The target is a putative minor capsid protein from Macrococcus canis, or possibly one domain of it.

Target sequence: MTQLPLSFLIHEMEYHEFYGSDSWDTDLYRDPVTVKNIRFDETTVYSKDLTERKIVANGVVFVDGFHSTPILDYKEESKVYINGKKYIIVKVIPCYQPQSNTIHHYELEVV

Starting minibinder: RREEAREFIRILEEYFGGPEASNVRLARHLLRDPEKVSVRGLRELIDYFSEFLADYDPEGARRMRRRLERVLRRWN

Folding the sequences together gives this model.
Amino acid sequence: MTQLPLSFLIHEMEYHEFYGSDSWDTDLYRDPVTVKNIRFDETTVYSKDLTERKIVANGVVFVDGFHSTPILDYKEESKVYINGKKYIIVKVIPCYQPQSNTIHHYELEVV
Amino acid sequence: RREEAREFIRILEEYFGGPEASNVRLARHLLRDPEKVSVRGLRELIDYFSEFLADYDPEGARRMRRRLERVLRRWN
């Protein structure tokens, strides 16, 4: 069993889980959770469509299944704050341990 | 260091099955700014990728590690 190297997990984020909309179509979020030992890379993410490449995100958050605490299940449309800047999670990519269904880490694509 | 980082990633592509493999994508992110990655940091990456591969291809992991260590020797 392997883990992302801790020395590369130097950031933290405040995660606000999306859980629906109210009667005024306002997005609702659960109370924030501070997730420590994550890595945020502000970079352009392109689609994997071989016929058309599109920009699909402006950053990626790496969340390690061991070092990043607390352990959460991430949801699309949730808010995160990193260094005081707001991002929205547009894709949650689970990455698994070799030959296993055990989570190794998540890649969260954010805008 | 940019050339060495590209070679590092190219080696990973050979052993992890191409540029879209999750470990190759991870390496591209971790090495996107090679000037911020110390010799010790690169050693940690070599250990990580080698241990990952060794879980199911120990001979490949030894060969890959030797090639990655040549990149490490040129990192400074």

Every structure and binding outcome here comes from prediction, and none has been measured.

Problem: What does R32->Y, in the binder's second helix, do to the starting design?

Solution: The mutant is a poorer predicted binder. Neither it nor the starting design settles convincingly on the target, so there are no reliable contacts to explain the difference. R32 stays.

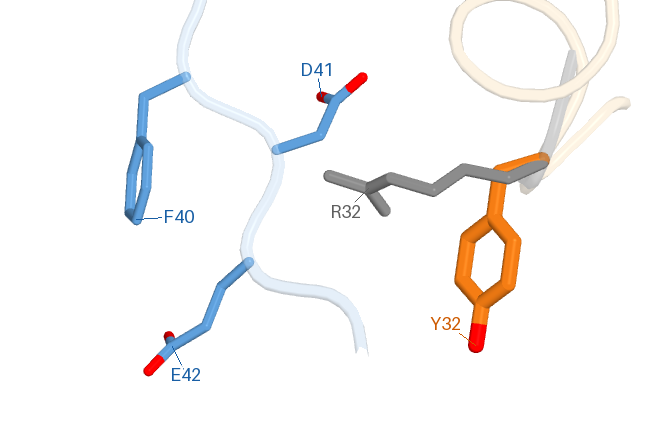
R32->Y near target F40, D41 and E42, with the old side chain in gray, the new one in orange and target residues in blue. Each close-up shows one of several predicted models, with close polar atoms joined by dashes; the text follows the consensus of the predictions, so the two can differ.

Problem: How does the starting design respond to D55->F in its third helix?

Solution: Predicted affinity increases, and a credible binding mode appears. F55 rests against target T2 and P98, while its backbone hydrogen bonds to target Q99. An aromatic ring probably suits the nonpolar face of proline better than a charged aspartate does. This mutant becomes the best design so far.

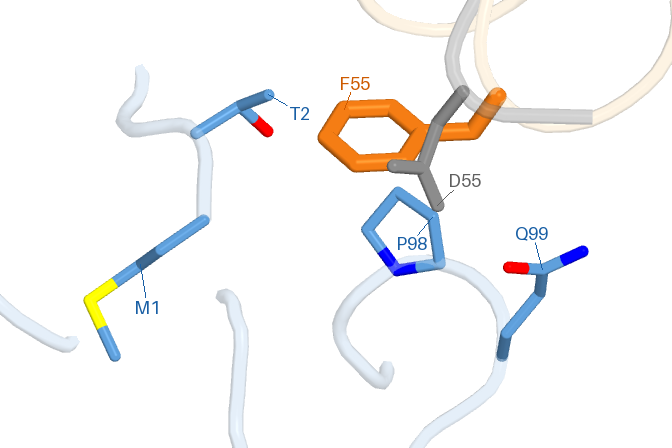
D55->F with target M1, T2, P98 and Q99.

Problem: With F55 in place, what comes of R32->E?

Solution: Predicted affinity decreases sharply. R32 hydrogen bonds to the backbone of target E42 and lies against target T43, but with glutamate the binder has no dependable placement. A negative charge beside the target's acidic D41 and E42 is a likely cause. The mutation is dropped.

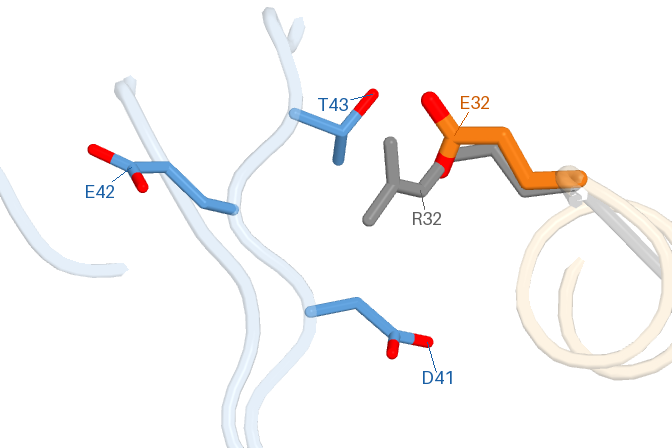
R32->E beside target D41, E42 and T43.

Problem: What happens when L26->H in the second helix is combined with E44->D and Y48->H in the third?

Solution: The result is a much poorer predicted binder, with no clear docking position. In the best design so far, L26 touches target L4 and F62, and E44 hydrogen bonds to target S7. Y48 nestles among target Q3, L4, P5 and H104, hydrogen bonding to that histidine. The mutations reduce nonpolar surface and shorten a polar side chain, but their effects cannot be separated. None is kept.

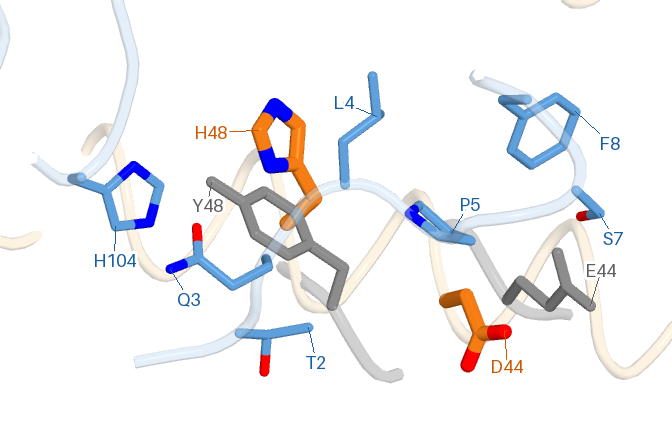
Y48->H and E44->D with target T2, Q3, L4, P5, S7, F8 and H104.

Problem: How does a neutral amide fare at binder position 32, with R32->Q?

Solution: Predicted affinity is essentially unchanged. Arginine's contacts with target E42 and T43 give way to packing and a hydrogen bond between Q32 and target D41. The exchange looks even, which suggests that a positive charge is not required here. The best design so far retains R32.

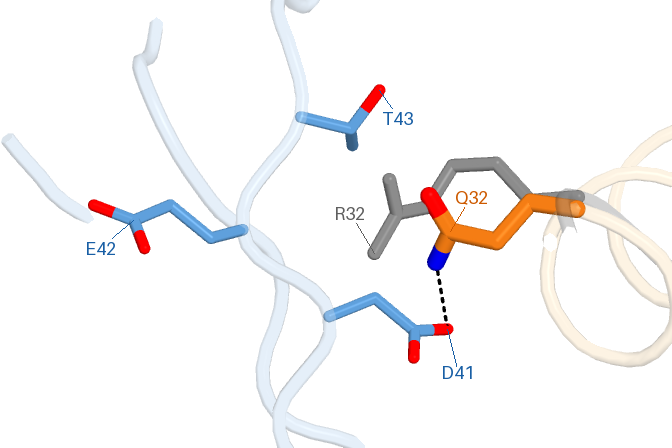
R32->Q next to target D41, E42 and T43.

Problem: What is the effect of R25->S, in the second helix?

Solution: This mutant is a poorer predicted binder. R25 sits near target K48, another positive charge, whereas serine only grazes target F62 and E107. Binder F52 gains contact with target H104, but binder L26, L30 and V37 lose their packing on target L4, R39 and F8, respectively. Those losses may outweigh any relief from repulsion, and R25 stays.

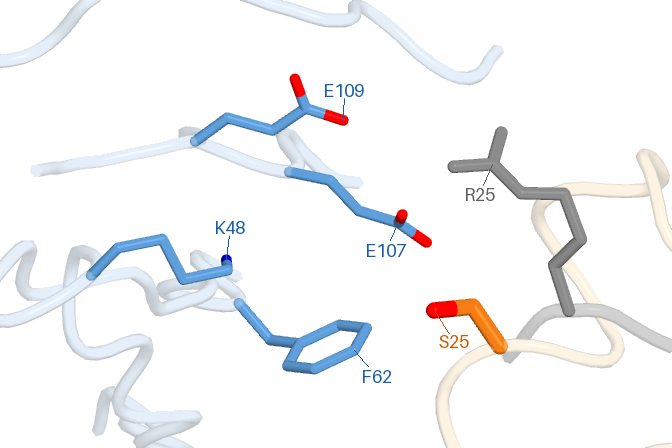
R25->S with target K48, F62, E107 and E109.

Problem: What does F55->R do in the third helix?

Solution: Predicted affinity decreases steeply, and the binding mode becomes uncertain. Phenylalanine's packing on target T2 and P98 has no reliable replacement. Aspartate and arginine have now both done worse than phenylalanine here, so the site seems to prefer a nonpolar ring to either charge. F55 is retained.

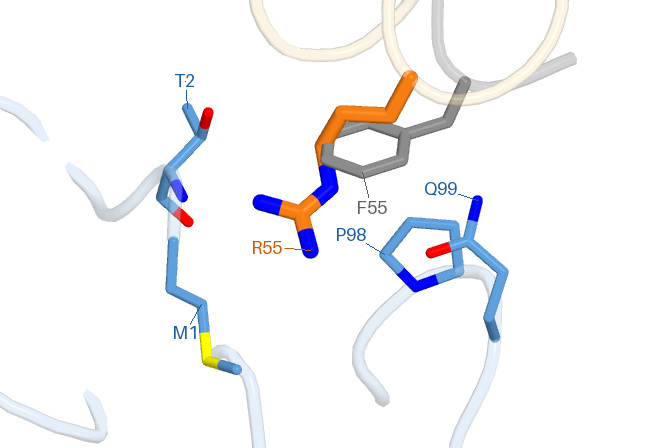
F55->R near target M1, T2, P98 and Q99.

Problem: How does the design respond to Y48->F, which removes a hydroxyl group?

Solution: It becomes a poorer predicted binder and no longer docks convincingly. Phenylalanine offers the same ring that tyrosine lays against target Q3, L4, P5 and H104, but its side chain cannot hydrogen bond to H104. That bond plausibly helps to anchor the third helix. Y48 stays.

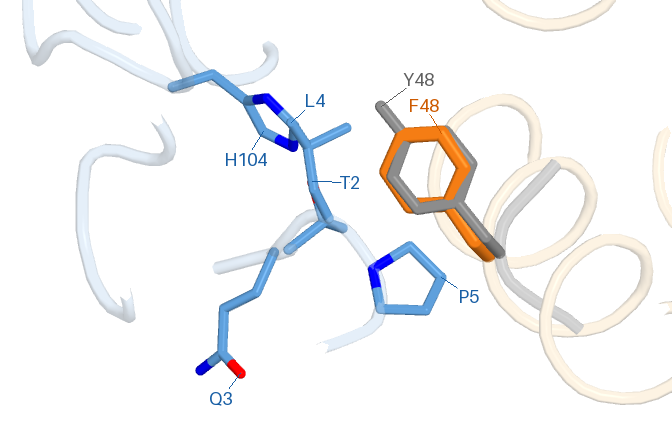
Y48->F among target T2, Q3, L4, P5 and H104.

Problem: What follows from S22->Q, early in the second helix?

Solution: Predicted affinity increases greatly. Serine makes no lasting contact with the target, while glutamine packs against target C95 and hydrogen bonds to target H105 and E107. Its extra length apparently carries a polar group across a gap that serine cannot span. The mutant, carrying Q22 and F55, is now the best design so far.

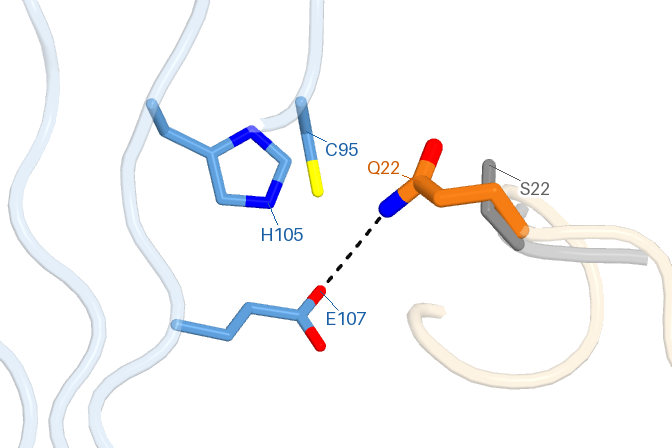
S22->Q with target C95, H105 and E107.

Problem: What does R32->Y do now that Q22 and F55 are present?

Solution: Once again, the mutant is a poorer predicted binder. In this background R32 leans on target D41, whereas tyrosine only brushes target E42. Binder Q22 also loses its hydrogen bond to target E107. The large ring may fit badly beside this acidic stretch, and it is set aside.

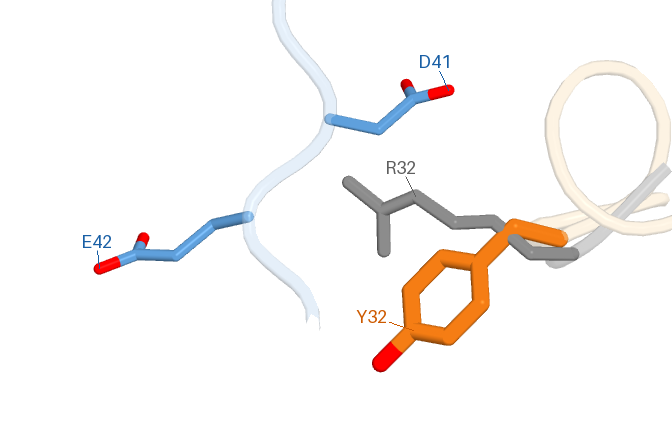
R32->Y beside target D41 and E42.

Problem: How does L45->I, a swap between isomers in the third helix, turn out?

Solution: Predicted affinity decreases substantially. L45 packs against target F8, and the isoleucine mutant finds no trustworthy position on the target. Isoleucine is just as hydrophobic but branches closer to the backbone, so shape probably matters at this contact. Leucine stays.

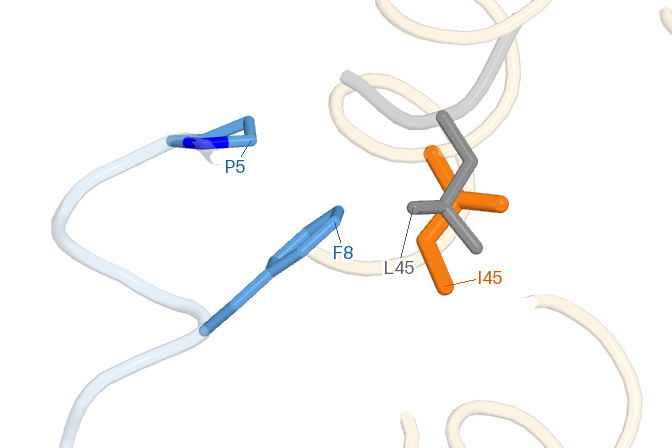
L45->I near target P5 and F8.

Problem: What happens when G41->A adds a methyl group to the third helix?

Solution: Predicted affinity decreases. Glycine scarcely meets target F8, and alanine does pack against it. Nearby, binder L45 gains contact with target P5, but binder Y48 trades target L4 and P5 for T2. The methyl may nudge the helix enough to unseat the tyrosine. G41 is kept.

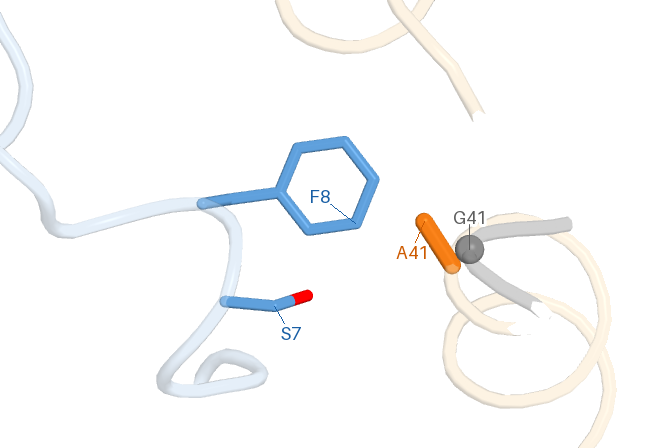
G41->A with target S7 and F8.

Problem: What is the result of H29->R, in the second helix?

Solution: The mutant is a far poorer predicted binder. Arginine preserves histidine's packing on target V60 and F62 and adds salt bridges to target E107 and E109. Around it, however, the interface rearranges. Binder Q22 loses its hydrogen bond to target E107, binder L30 moves from target F8 to F62, binder R32 moves from target D41 to T43, and binder L26 picks up target H105. The salt bridges may come at the expense of the overall fit, and H29 stays.

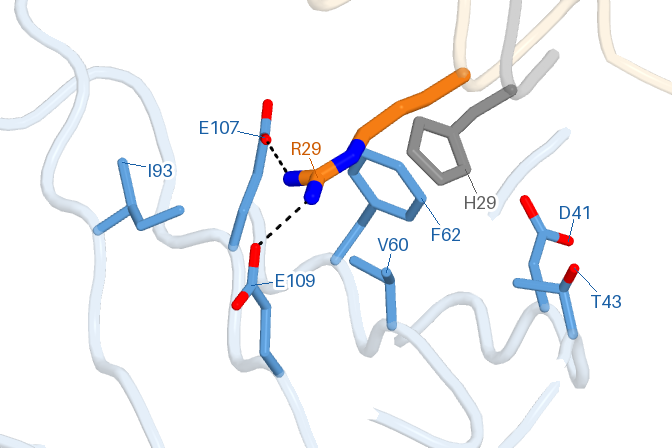
H29->R among target D41, T43, V60, F62, I93, E107 and E109.

Problem: How does L26->V, a smaller side chain in the second helix, fare?

Solution: It gives a better predicted binder. Leucine packs on target L4 and F62, while valine only skims those residues and target H105 and E107. Binder Q22 also loses its hydrogen bond to target E107. These contacts do not explain the gain, though reduced crowding is one possibility. V26 joins the best design so far.

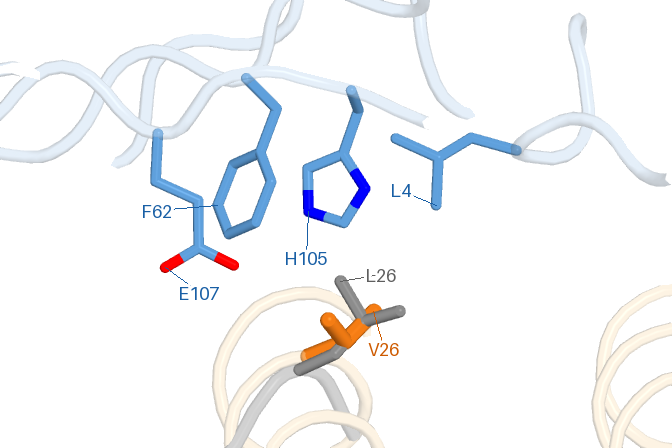
L26->V with target L4, F62, H105 and E107.

Problem: What does R32->H do in the design that carries V26?

Solution: Predicted affinity increases. Arginine packs on target D41 and hydrogen bonds to the backbone of target E42. Histidine instead hydrogen bonds to D41 and packs on both D41 and target T43, although binder L30 loses contact with target R39. Glutamine also bonded to D41 without a gain, so the compact ring's added fit against T43 may be what helps. H32 is carried forward.

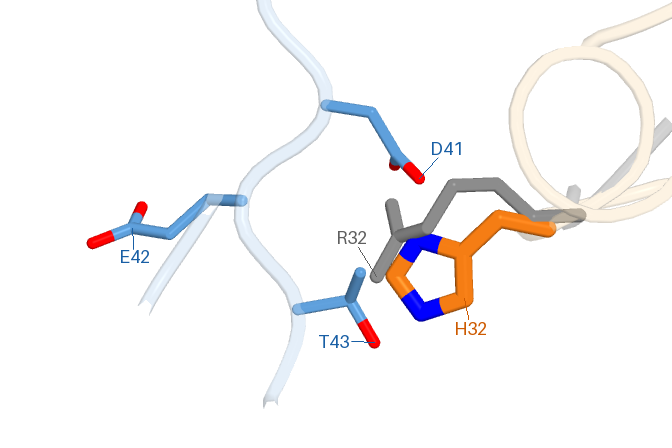
R32->H next to target D41, E42 and T43.

Problem: What comes of reversing a charge in the first helix, with R6->E?

Solution: Predicted affinity stays about level. Neither arginine nor glutamate has a persistent contact with the target, which fits a position away from the interface. The mutation is not adopted.

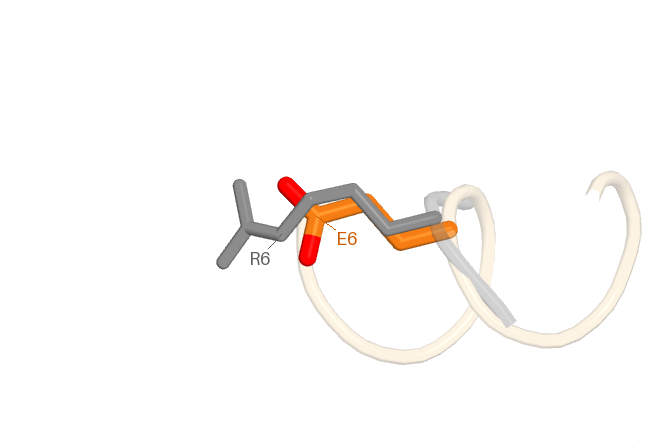
R6->E, with no target residue close enough to be drawn.

Problem: What is the combined effect of A21->D in a loop, E51->A in the third helix and R70->E in the fourth?

Solution: Together they make a better predicted binder. None of these positions holds a steady contact with the target before or after. Elsewhere, binder V26 gains packing on target L4 and binder L30 regains target R39, while binder E44 loses contact with target P5. The benefit may be indirect, through the binder's shape or charge, and no single mutation can be credited. All three enter the best design so far.

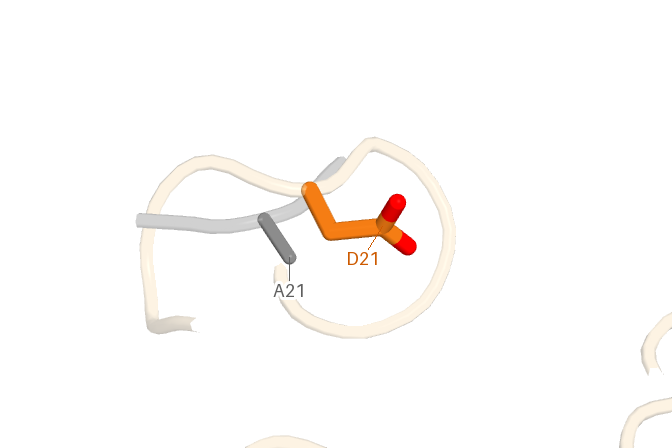
A21->D, with no target residue near enough to be shown.

Problem: How do R25->L and H29->Q in the second helix fare alongside F52->Y in the third?

Solution: Predicted affinity decreases by a wide margin. R25 now forms a salt bridge with target E107, which leucine replaces with a glancing touch on target K48. H29 hydrogen bonds to target D41 and packs on D41, V60 and F62, but glutamine keeps only F62. Y52 preserves phenylalanine's packing on target P98 and adds a hydrogen bond to the backbone of target Y96, while binder Q22 loses its own bond to that backbone. Other packing contacts shift as well. The losses at positions 25 and 29 are plausible causes, though the mutations cannot be judged individually. All are discarded.

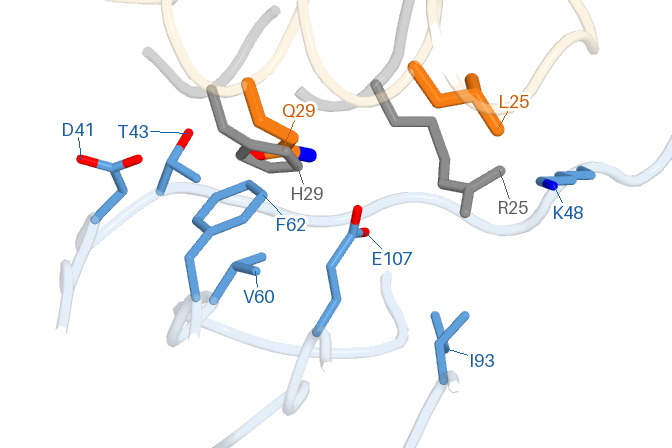
H29->Q and R25->L with target D41, T43, K48, V60, F62, I93 and E107.

Problem: What does E20->Y do in the loop before the second helix?

Solution: The mutant is about as good a predicted binder as the best design so far. Glutamate and tyrosine both lie against target K48, suggesting that this contact does not depend on a negative charge. E20 stays.

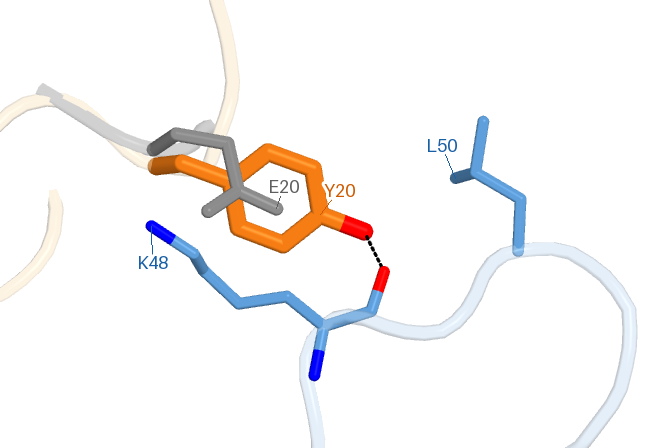
E20->Y near target K48 and L50.

The best design overall carries A21->D, S22->Q, L26->V, R32->H, E51->A, D55->F and R70->E. It is a far better predicted binder than the starting design, and its modelled interface is well defined.

Final sequence: RREEAREFIRILEEYFGGPEDQNVRVARHLLHDPEKVSVRGLRELIDYFSAFLAFYDPEGARRMRRRLEEVLRRWN

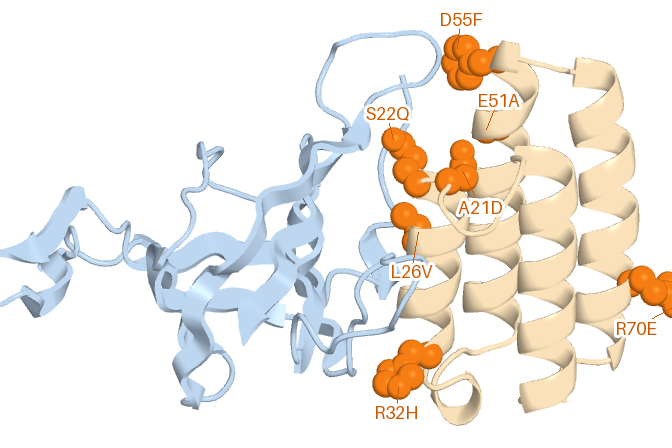
The final complex, with the target in pale blue, the binder in pale orange and side chains that differ from the start as orange spheres.

The predictions favor a binder that meets this target with its second and third helices. On the third, they favor aromatic rings. Binder F55 covers target P98 together with binder F52 and Y56, and binder Y48 packs against target Q3, L4 and P5 while hydrogen bonding to target H104. Target F8 takes aliphatic side chains from binder L30, V37 and L45, with glycine preferred over alanine at nearby binder position 41. Binder E44 adds a hydrogen bond to target S7.

On the second helix, the predictions favor well-sized, mostly polar side chains. Glutamine at position 22 reaches target C95 and the backbone of target Y96, arginine at 25 pairs with target E107, and valine at 26 rests on target L4. Histidines at 29 and 32 both hydrogen bond to target D41, with the first also covering target V60 and F62 and the second touching target T43.

The binder substitutions to avoid, by these predictions, are a charged residue at 55, glutamate or tyrosine at 32, serine at 25 and arginine at 29, despite the salt bridges that last one makes. Even the conservative L45->I and Y48->F lower predicted affinity, so exact shape and a well-placed hydroxyl appear to count for more than general chemical similarity.